The starting design is a 72-residue minibinder with two helices, and it has no reliably predicted position on its target, the prephenate dehydratase domain of chloroplastic arogenate dehydratase/prephenate dehydratase 1 from Arabidopsis thaliana.

Target sequence: RISFQGIPGAYSETAALKAFPNCETVPCEQFEAAFQAVELWLVDKAVLPIENSVGGSIHRNYDLLLRHRLHIVQEVHLPVNHCLLGVPGVKKEDIKCVLSHPQALDQCVNSLNNLGIQRISAKDTATAAQTVSSSGKIDVGAIASVRAANIYGLDILAENIQDDVNNVTRFLILAR

Starting design: NMSKKEREEKRKEAEPIMKVLKKIKSIIQNAMELLYSIEKKFGSKRADEMRLELLPLLQIVLKHKEEEDVYL

In silico complex, binder last:
């Protein structure tokens, strides 16, 4: 078992599965809950994002590392693949606005401007995909991962729409 | 923006609540540790499933601790 912060389809989940393809992932609402799940023997490991090549260091997560007695046992570098997602059957030209985390939207500004697509903030990328899937709106898309598309039954209208091709997130794998 | 008086009143309310939340957190953690020892010793899937069911309760406690910590 590997804990991560988020819901199914988060990039942290993808990083866990990249490192351990056959693992069971355990979603947690807070980073601290993911750490405590390791400390309490509920899971074997936790995944923690610490740095993005465009967005920089995630300083709050450094504080968790200092306060907990977990060890870094592996590092995972995940190239970001921001996908334009829509409900099944929708065309890229039908999309008028997209939901995603503000950081993901900021990383796709040029591509979204070129398509004439408006940006709307959501809690995170996986939640944005979940919301679009449940709404059924044909003119609303999401910016999220390939895994999120598969989980929430969305069509991938475009891949790798992040403006910087060198967009990589660095994750730590933590264990007792 | 709260006044100094209002913030101190909120802090005084938050302190006893935080103490109770820390005790509740410890009770949940102790229950998970006990169930882990049963799961490890007897290979009980049922004990493992019960530990997973306690994780949402731990997360509720952590959420309330974060809300009270704002005033401390």
């Amino acid at each position: 078992r590997i804990s991560f912060q988020g819901i199914p389809g988060a990039y942290s989940e993808t990083a866990a599965l990249k490192a351990f393809p056959n693992c069971e992932t355990v979603p947690c609402e807070q980073f601290e809950a993911a750490f405590q799940a390791v400390e309490l023997w509920l899971v074997d490991k936790a995944v923690l994002p610490i740095e993005n090549s465009v967005g920089g260091s995630i300083h709050r997560n450094y504080d968790l590392l200092l306060r907990h007695r977990l060890h870094i046992v592996q590092e995972v570098h995940l190239p970001v693949n921001h996908c334009l997602l829509g409900v099944p059957g929708v065309k890229k030209e039908d999309i008028k606005c997209v939901l995603s985390h503000p950081q993901a939207l900021d990383q796709c500004v040029n591509s979204l401007n070129n398509l004439g697509i408006q940006r709307i903030s959501a809690k995170d990328t996986a939640t944005a995909a979940q919301t679009v899937s449940s709404s059924g709106k044909i003119d609303v898309g999401a910016i999220a991962s390939v895994r999120a598309a598969n989980i929430y039954g969305l069509d991938i209208l475009a891949e790798n729409i992040q403006d910087d091709v060198n967009n990589v997130t660095r994750f730590l794998i933590l264990a007792r | 923006n709260m006044s100094k008086k209002e913030r101190e009143e909120k802090r005084k309310e938050a302190e006893p609540i935080m103490k109770v939340l820390k005790k509740i957190k410890s009770i949940i953690q102790n229950a998970m540790e006990l169930l882990y020892s049963i799961e490890k010793k007897f290979g009980s899937k049922r004990a493992d499933e019960m530990r997973l069911e306690l994780l949402p309760l731990l997360q509720i406690v952590l959420k309330h601790k974060e809300e009270e910590d704002v005033y401390l």

All structures and outcomes here are computed, not measured, with each predicted complex judged at its interface. Each step modifies the parent, the best design so far. Residues belong to the binder unless labelled as the target's.

## Step 1: Glu33 to Arg

Replacing Glu33 with Arg in helix 1 leaves the ranking about the same, so the parent stays. The charge reverses, but neither design docks reliably enough to assign contacts.

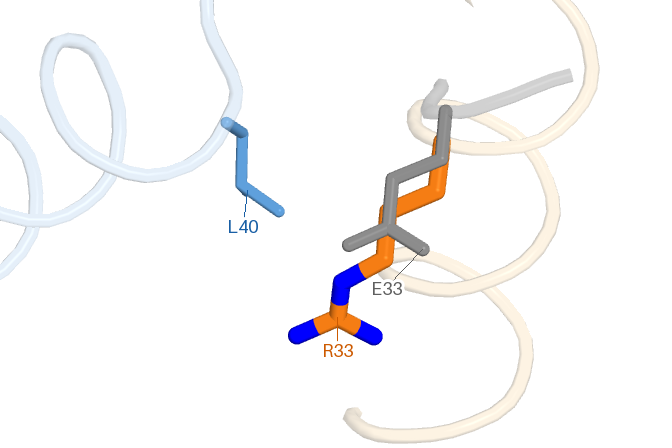
Glu33 to Arg near target Leu40, with the old side chain gray, the new one orange and the target residue blue. Throughout, dashed lines are the polar contacts of just the one model drawn; a bond that most other predictions lack is treated as absent in the text.

## Step 2: Asp48 to His

Asp48 to His, in helix 2, is predicted to bind worse and is dropped. A negative charge gives way to a mostly neutral ring, but with both placements uncertain, the cause is unclear.

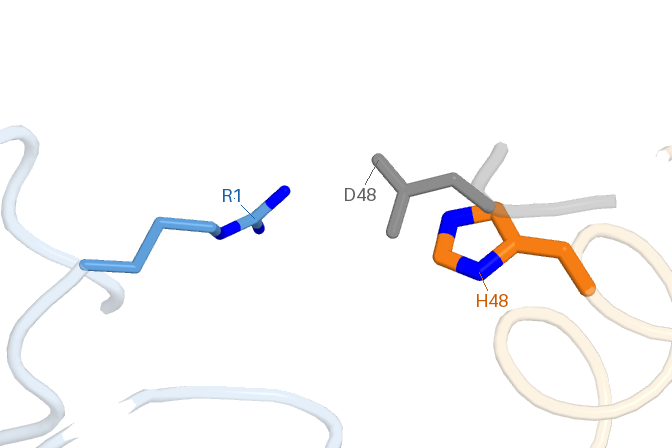
Asp48 to His, with target Arg1.

## Step 3: Leu52 to Val

Leu52 to Val, in helix 2, ranks lower and is set aside. Valine generally suits helices less well than leucine, which may matter, though there are no dependable contacts to consult.

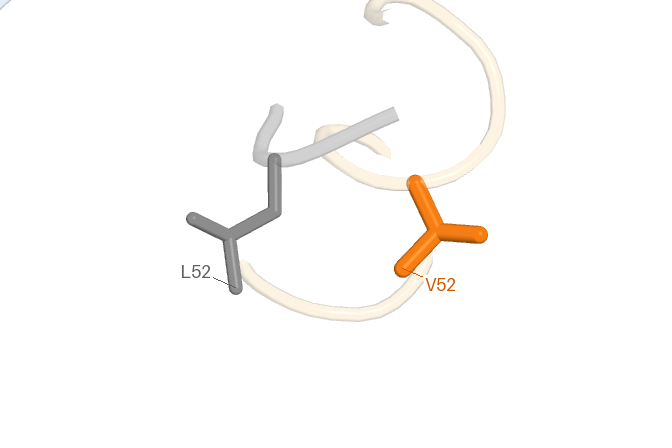
Leu52 to Val, with the old binder overlaid on the new pose and no target residue nearby.

## Step 4: Arg51 to Tyr

For Arg51 to Tyr, in helix 2, the predicted effect is negative, and arginine stays. A flexible cation becomes an aromatic ring, but docking remains too uncertain to explain the loss.

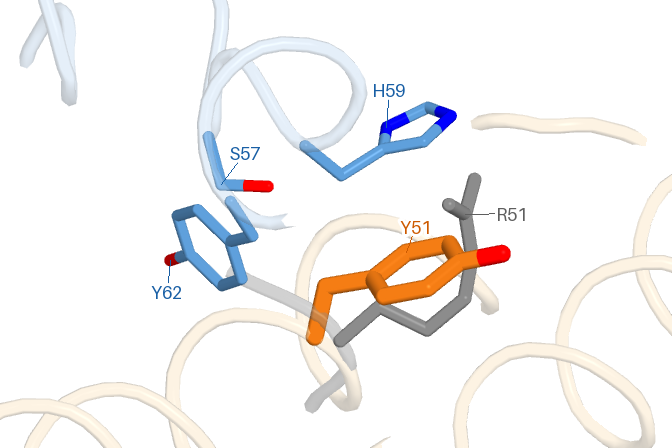
Arg51 to Tyr, overlaid in the new pose, with target Ser57, His59 and Tyr62.

## Step 5: Lys25 to Glu and Leu55 to Phe

Together, Lys25 to Glu and Leu55 to Phe are expected to enhance affinity greatly, and this design becomes the parent. The binder now has a credible position. In helix 1, Glu25 hydrogen-bonds to target Gln36. In helix 2, Phe55 rests against target Val26, Cys28, Ala33, Ala37 and Leu42.

A broad nonpolar ring can cover such a patch of small and aliphatic side chains, so Phe55 plausibly acts as an anchor. Because the replacements arrive together, however, neither can claim the gain alone.

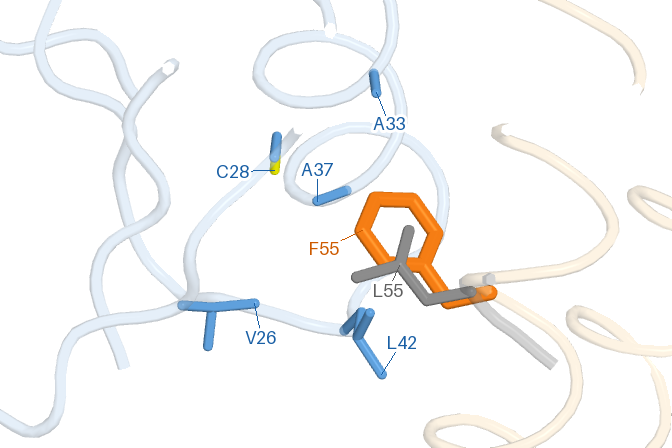
Leu55 to Phe, with target Val26, Cys28, Ala33, Ala37 and Leu42.

## Step 6: Leu52 to Glu

Leu52 to Glu is predicted to bind better and is carried forward. Leucine lies against target Arg1 and Leu42, whereas glutamate forms a salt bridge with that arginine. Elsewhere, Asp48 loses its own bridge to target Arg1, Arg51 no longer sits close to that like charge, and Glu66 gains contact with target Gln30. The benefit probably reflects a better arrangement of charges around the target's arginine.

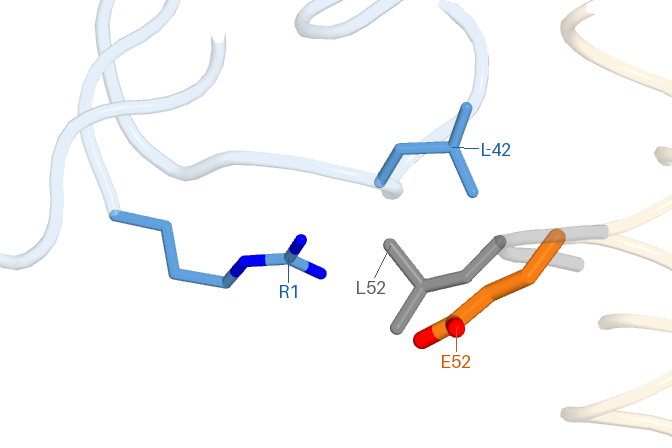
Leu52 to Glu, with target Arg1 and Leu42.

## Step 7: Phe42 to Asp

Phe42 to Asp, in helix 1, makes little predicted difference and is not kept. Neither side chain holds a contact with the target, which may be why so drastic a chemical change is tolerated.

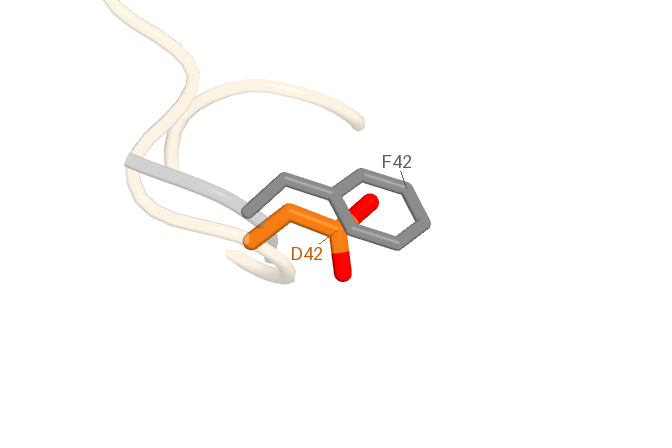
Phe42 to Asp, with no target residue close enough to draw.

## Step 8: Phe55 to Ile

With Phe55 to Ile, the design is expected to be a far weaker binder, so phenylalanine stays. The parent's ring covers target Cys28, Ala33, Ala37 and Leu42, while the variant has no settled position. Isoleucine is also hydrophobic, so the patch seems to need the ring's reach and flat shape as well.

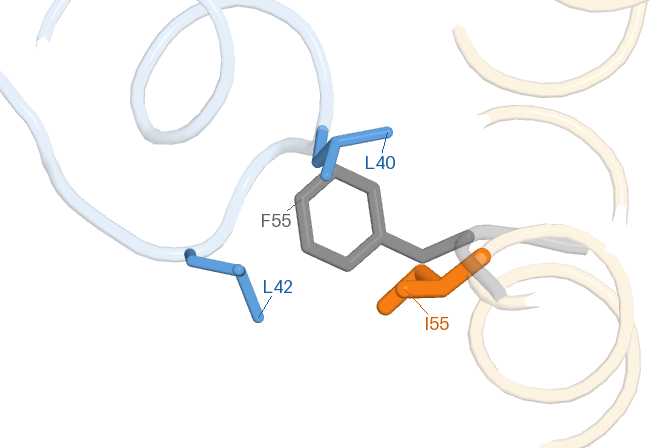
Phe55 to Ile, overlaid in the new pose, with target Leu40 and Leu42.

## Step 9: Met32 to Gly

Met32 to Gly, in helix 1, ranks far lower and is discarded. Methionine nestles against target Leu40 and Leu42, and with glycine the docking becomes unreliable. Glycine removes that nonpolar surface and also tends to loosen helices, and either could contribute.

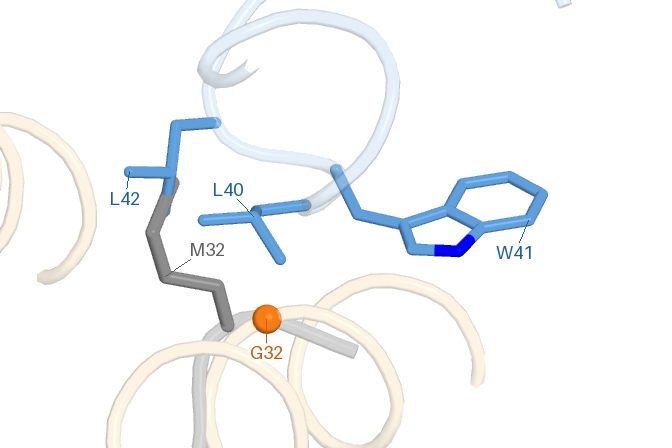
Met32 to Gly, overlaid in the new pose, with target Leu40, Trp41 and Leu42.

## Step 10: Phe55 to Tyr and Lys63 to Asn

Combining Phe55 to Tyr with Lys63 to Asn, both in helix 2, is expected to reduce affinity sharply, and neither is kept. In the parent, Phe55 covers the nonpolar patch and Lys63 grazes target Gln30. The variant cannot be placed with confidence. Burying tyrosine's hydroxyl could be costly, but this pair does not isolate that effect.

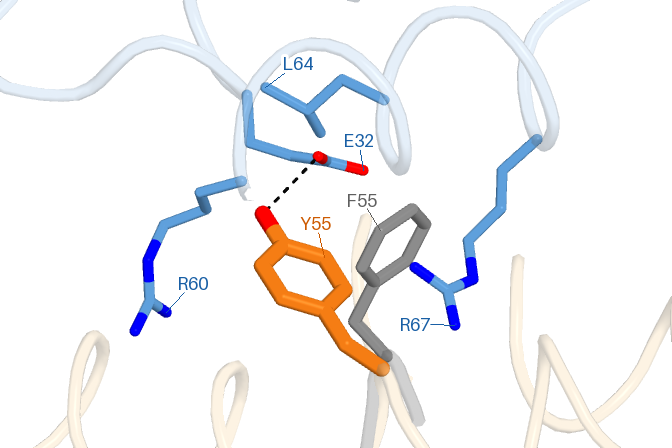
Phe55 to Tyr, overlaid in the new pose, with target Glu32, Arg60, Leu64 and Arg67.

## Step 11: Lys63 to Asn

Lys63 to Asn alone is predicted to bind far worse, so lysine remains. The binder loses its defined position, which lysine's faint contact with target Gln30 does not explain. Asparagine's poor fit in helices is one possibility. Since this replacement suffices for a large loss, step 10 cannot establish that tyrosine is harmful.

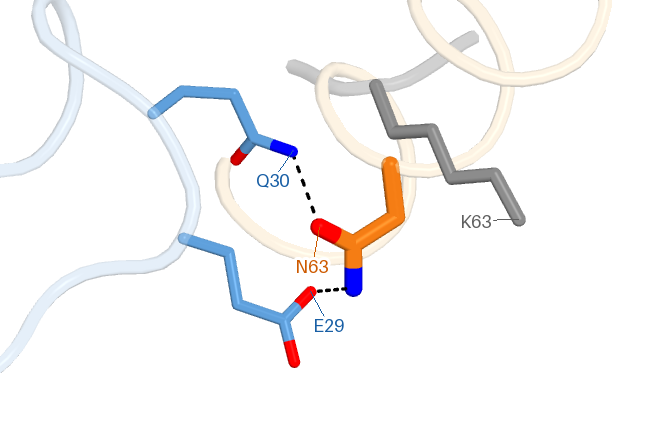
Lys63 to Asn, with target Glu29 and Gln30.

## Step 12: Leu34 to Glu

Leu34 to Glu, in helix 1, ranks about level with the parent, which stays. Neither residue consistently meets the target, and a new contact between Leu62 and target Gln36 brings no evident benefit.

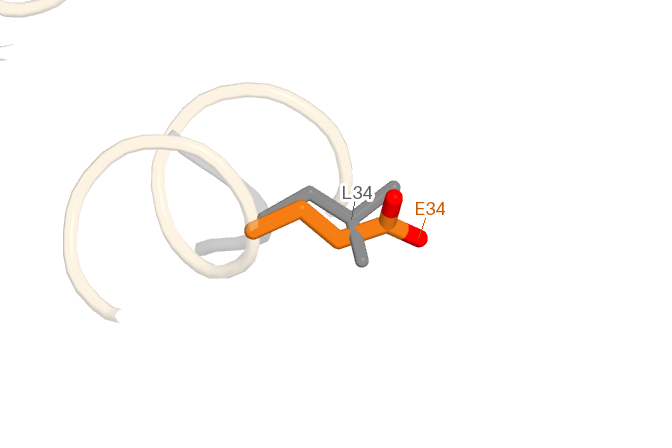
Leu34 to Glu, with no target residue nearby.

## Step 13: Met32 to Leu and Arg51 to Leu

The predicted effect of Met32 to Leu with Arg51 to Leu is strongly negative, and both are dropped. In the parent, Met32 touches target Leu40 and Leu42, while Arg51 hydrogen-bonds to the backbone of target Leu40 and Trp41 and leans on target Leu42. The variant lacks a trustworthy placement. A leucine side chain can neither donate those bonds nor match methionine's flexibility, but the share of each replacement is unknown.

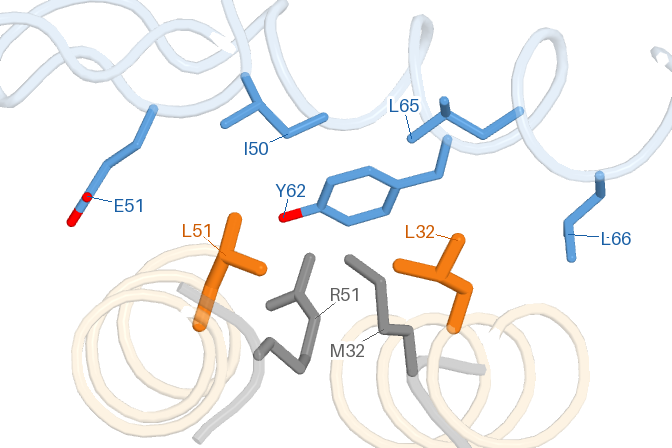
Arg51 to Leu and Met32 to Leu, overlaid in the new pose, with target Ile50, Glu51, Tyr62, Leu65 and Leu66.

## Step 14: Tyr36 to Thr

Tyr36 to Thr, in helix 1, is expected to give a weaker binder and is not adopted. Both residues touch target Trp41, but threonine presumably covers less of its broad ring. Lys40 also gains contact with that tryptophan, while Lys65 approaches the like charge of target Arg67. Glu33 loses its contact with target Leu40, as does Glu66 with target Gln30, so the cost may be spread across the interface.

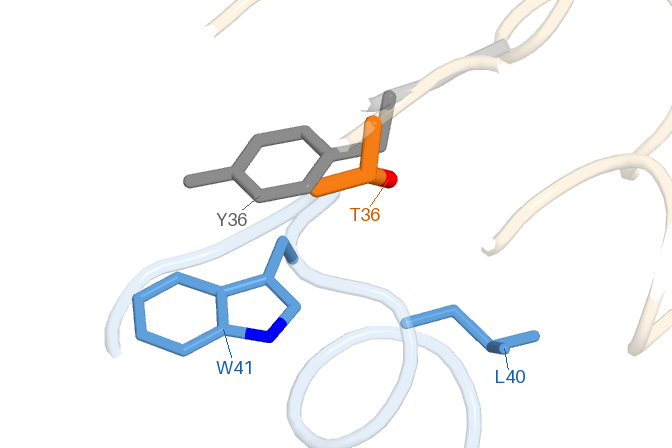
Tyr36 to Thr, with target Leu40 and Trp41.

## Step 15: Glu33 to Phe

Glu33 to Phe ranks far lower and is discarded. Glutamate lies against target Leu40, whereas the variant finds no dependable position. A ring might seem a natural partner for leucine, and the contacts leave the loss unexplained, though its rigid bulk may fit poorly.

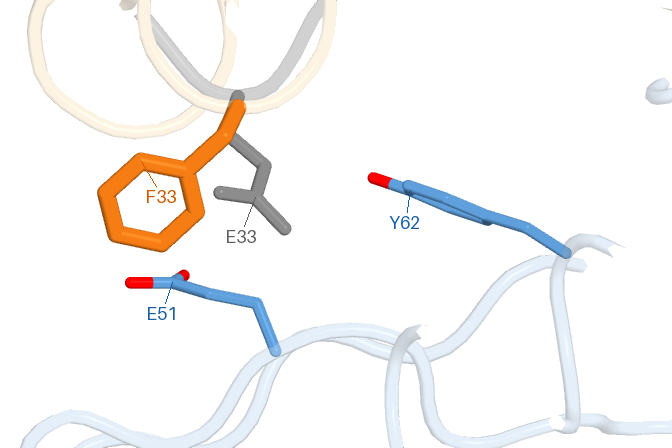
Glu33 to Phe, overlaid in the new pose, with target Glu51 and Tyr62.

## Step 16: Glu33 to Arg

On this parent, Glu33 to Arg is predicted to bind slightly better and is carried forward. Both side chains rest on target Leu40, suggesting that a flexible chain with a polar tip matters more than the sign of its charge. The same replacement is neutral in step 1, perhaps because that design has no settled interface to refine.

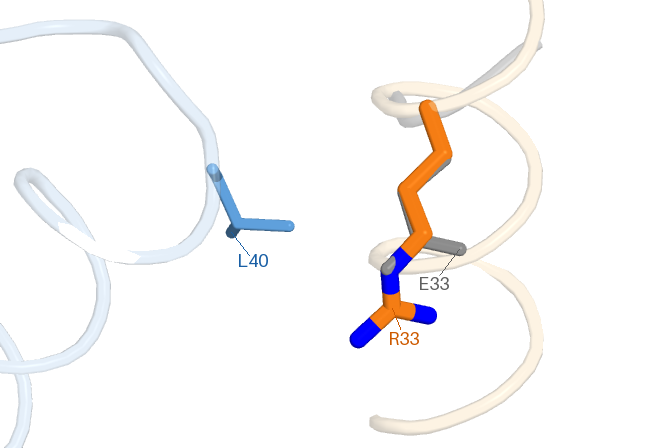
Glu33 to Arg, with target Leu40.

## Step 17: Leu34 to Glu

Applied to the new parent, Leu34 to Glu leaves predicted binding essentially unchanged and is not kept. The position still has no lasting target contact. Leu62 meets target Gln36 and Glu66 meets target Arg60, showing that added contacts need not raise a design's rank.

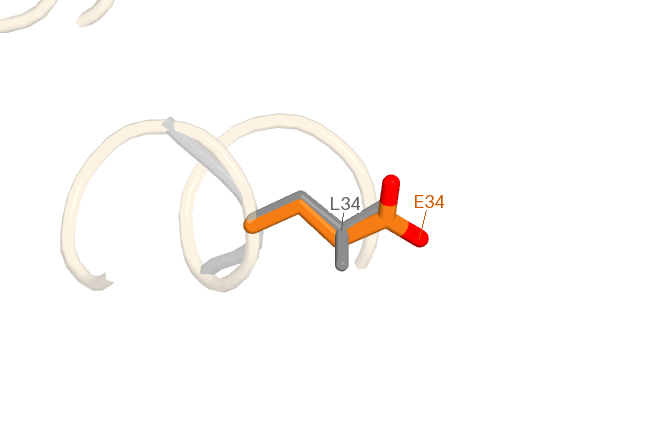
Leu34 to Glu, with no target residue within drawing range.

## Step 18: Glu52 to Val and Glu68 to Ala

Glu52 to Val with Glu68 to Ala, both in helix 2, is expected to reduce affinity, so the parent stays. Valine gives up the salt bridge and only brushes target Arg1 and Leu42. Asp48 takes over the bridge, and Arg51 and Leu58 settle against target Trp41 and Gln36, respectively. However, Arg51 loses both hydrogen bonds to the target backbone, and Met32 parts from target Leu42.

Position 68 has no persistent contact in either form, making position 52 the likelier cause, though the pair does not prove it.

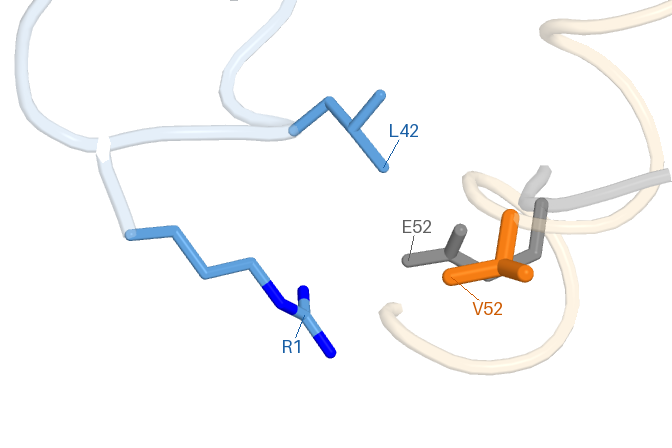
Glu52 to Val, with target Arg1 and Leu42.

## Step 19: Ser37 to Arg

For Ser37 to Arg, in helix 1, the predicted effect is neutral, and serine stays. Neither residue steadily engages the target, so the extra length and charge apparently go unused.

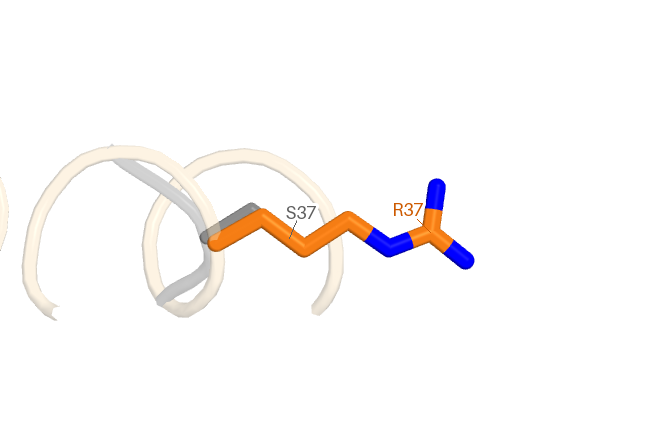
Ser37 to Arg, with no target residue nearby.

## The final design and what the predictions favor

The best design overall comes from step 16 and carries Lys25 to Glu, Glu33 to Arg, Leu52 to Glu and Leu55 to Phe. It ranks far higher than the start, and its interface is predicted with moderate confidence.

Final design: NMSKKEREEKRKEAEPIMKVLKKIESIIQNAMRLLYSIEKKFGSKRADEMREELFPLLQIVLKHKEEEDVYL

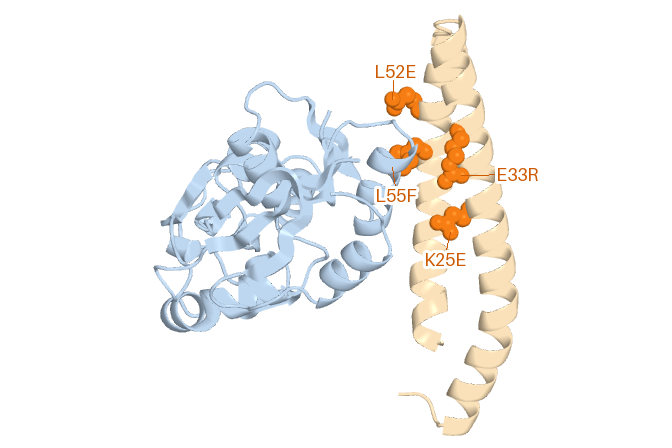
The final complex, with the target pale blue, the binder pale orange and side chains that differ from the start as orange spheres.

The predictions favor a nonpolar center, with Phe55 over target Cys28, Ala33, Ala37 and Leu42, Met32 against target Leu40 and Leu42, and aromatic Tyr36 beside target Trp41. Around it, they favor an acidic residue at position 52 for target Arg1, arginine at 51 for the backbone of target Leu40 and Trp41, and a long, flexible polar residue at 33.

Glu25 and Gln29 hydrogen-bond to target Gln36, although Glu25 also lies near the like charge of target Glu32. Gln59 hydrogen-bonds with target Glu29 and Gln30, Leu62 rests on target Glu32 and Ala33, and Glu66 meets target Gln30. None of these binder positions is tested alone.

The predictions argue against isoleucine at 55, glycine at 32, threonine at 36, phenylalanine at 33, valine at 52 and paired leucines at 32 and 51. They also disfavor asparagine at 63, despite that position's slight contact. Positions 34, 37 and 42, which lack steady target contacts, accept the charged residues tried with little predicted gain or loss.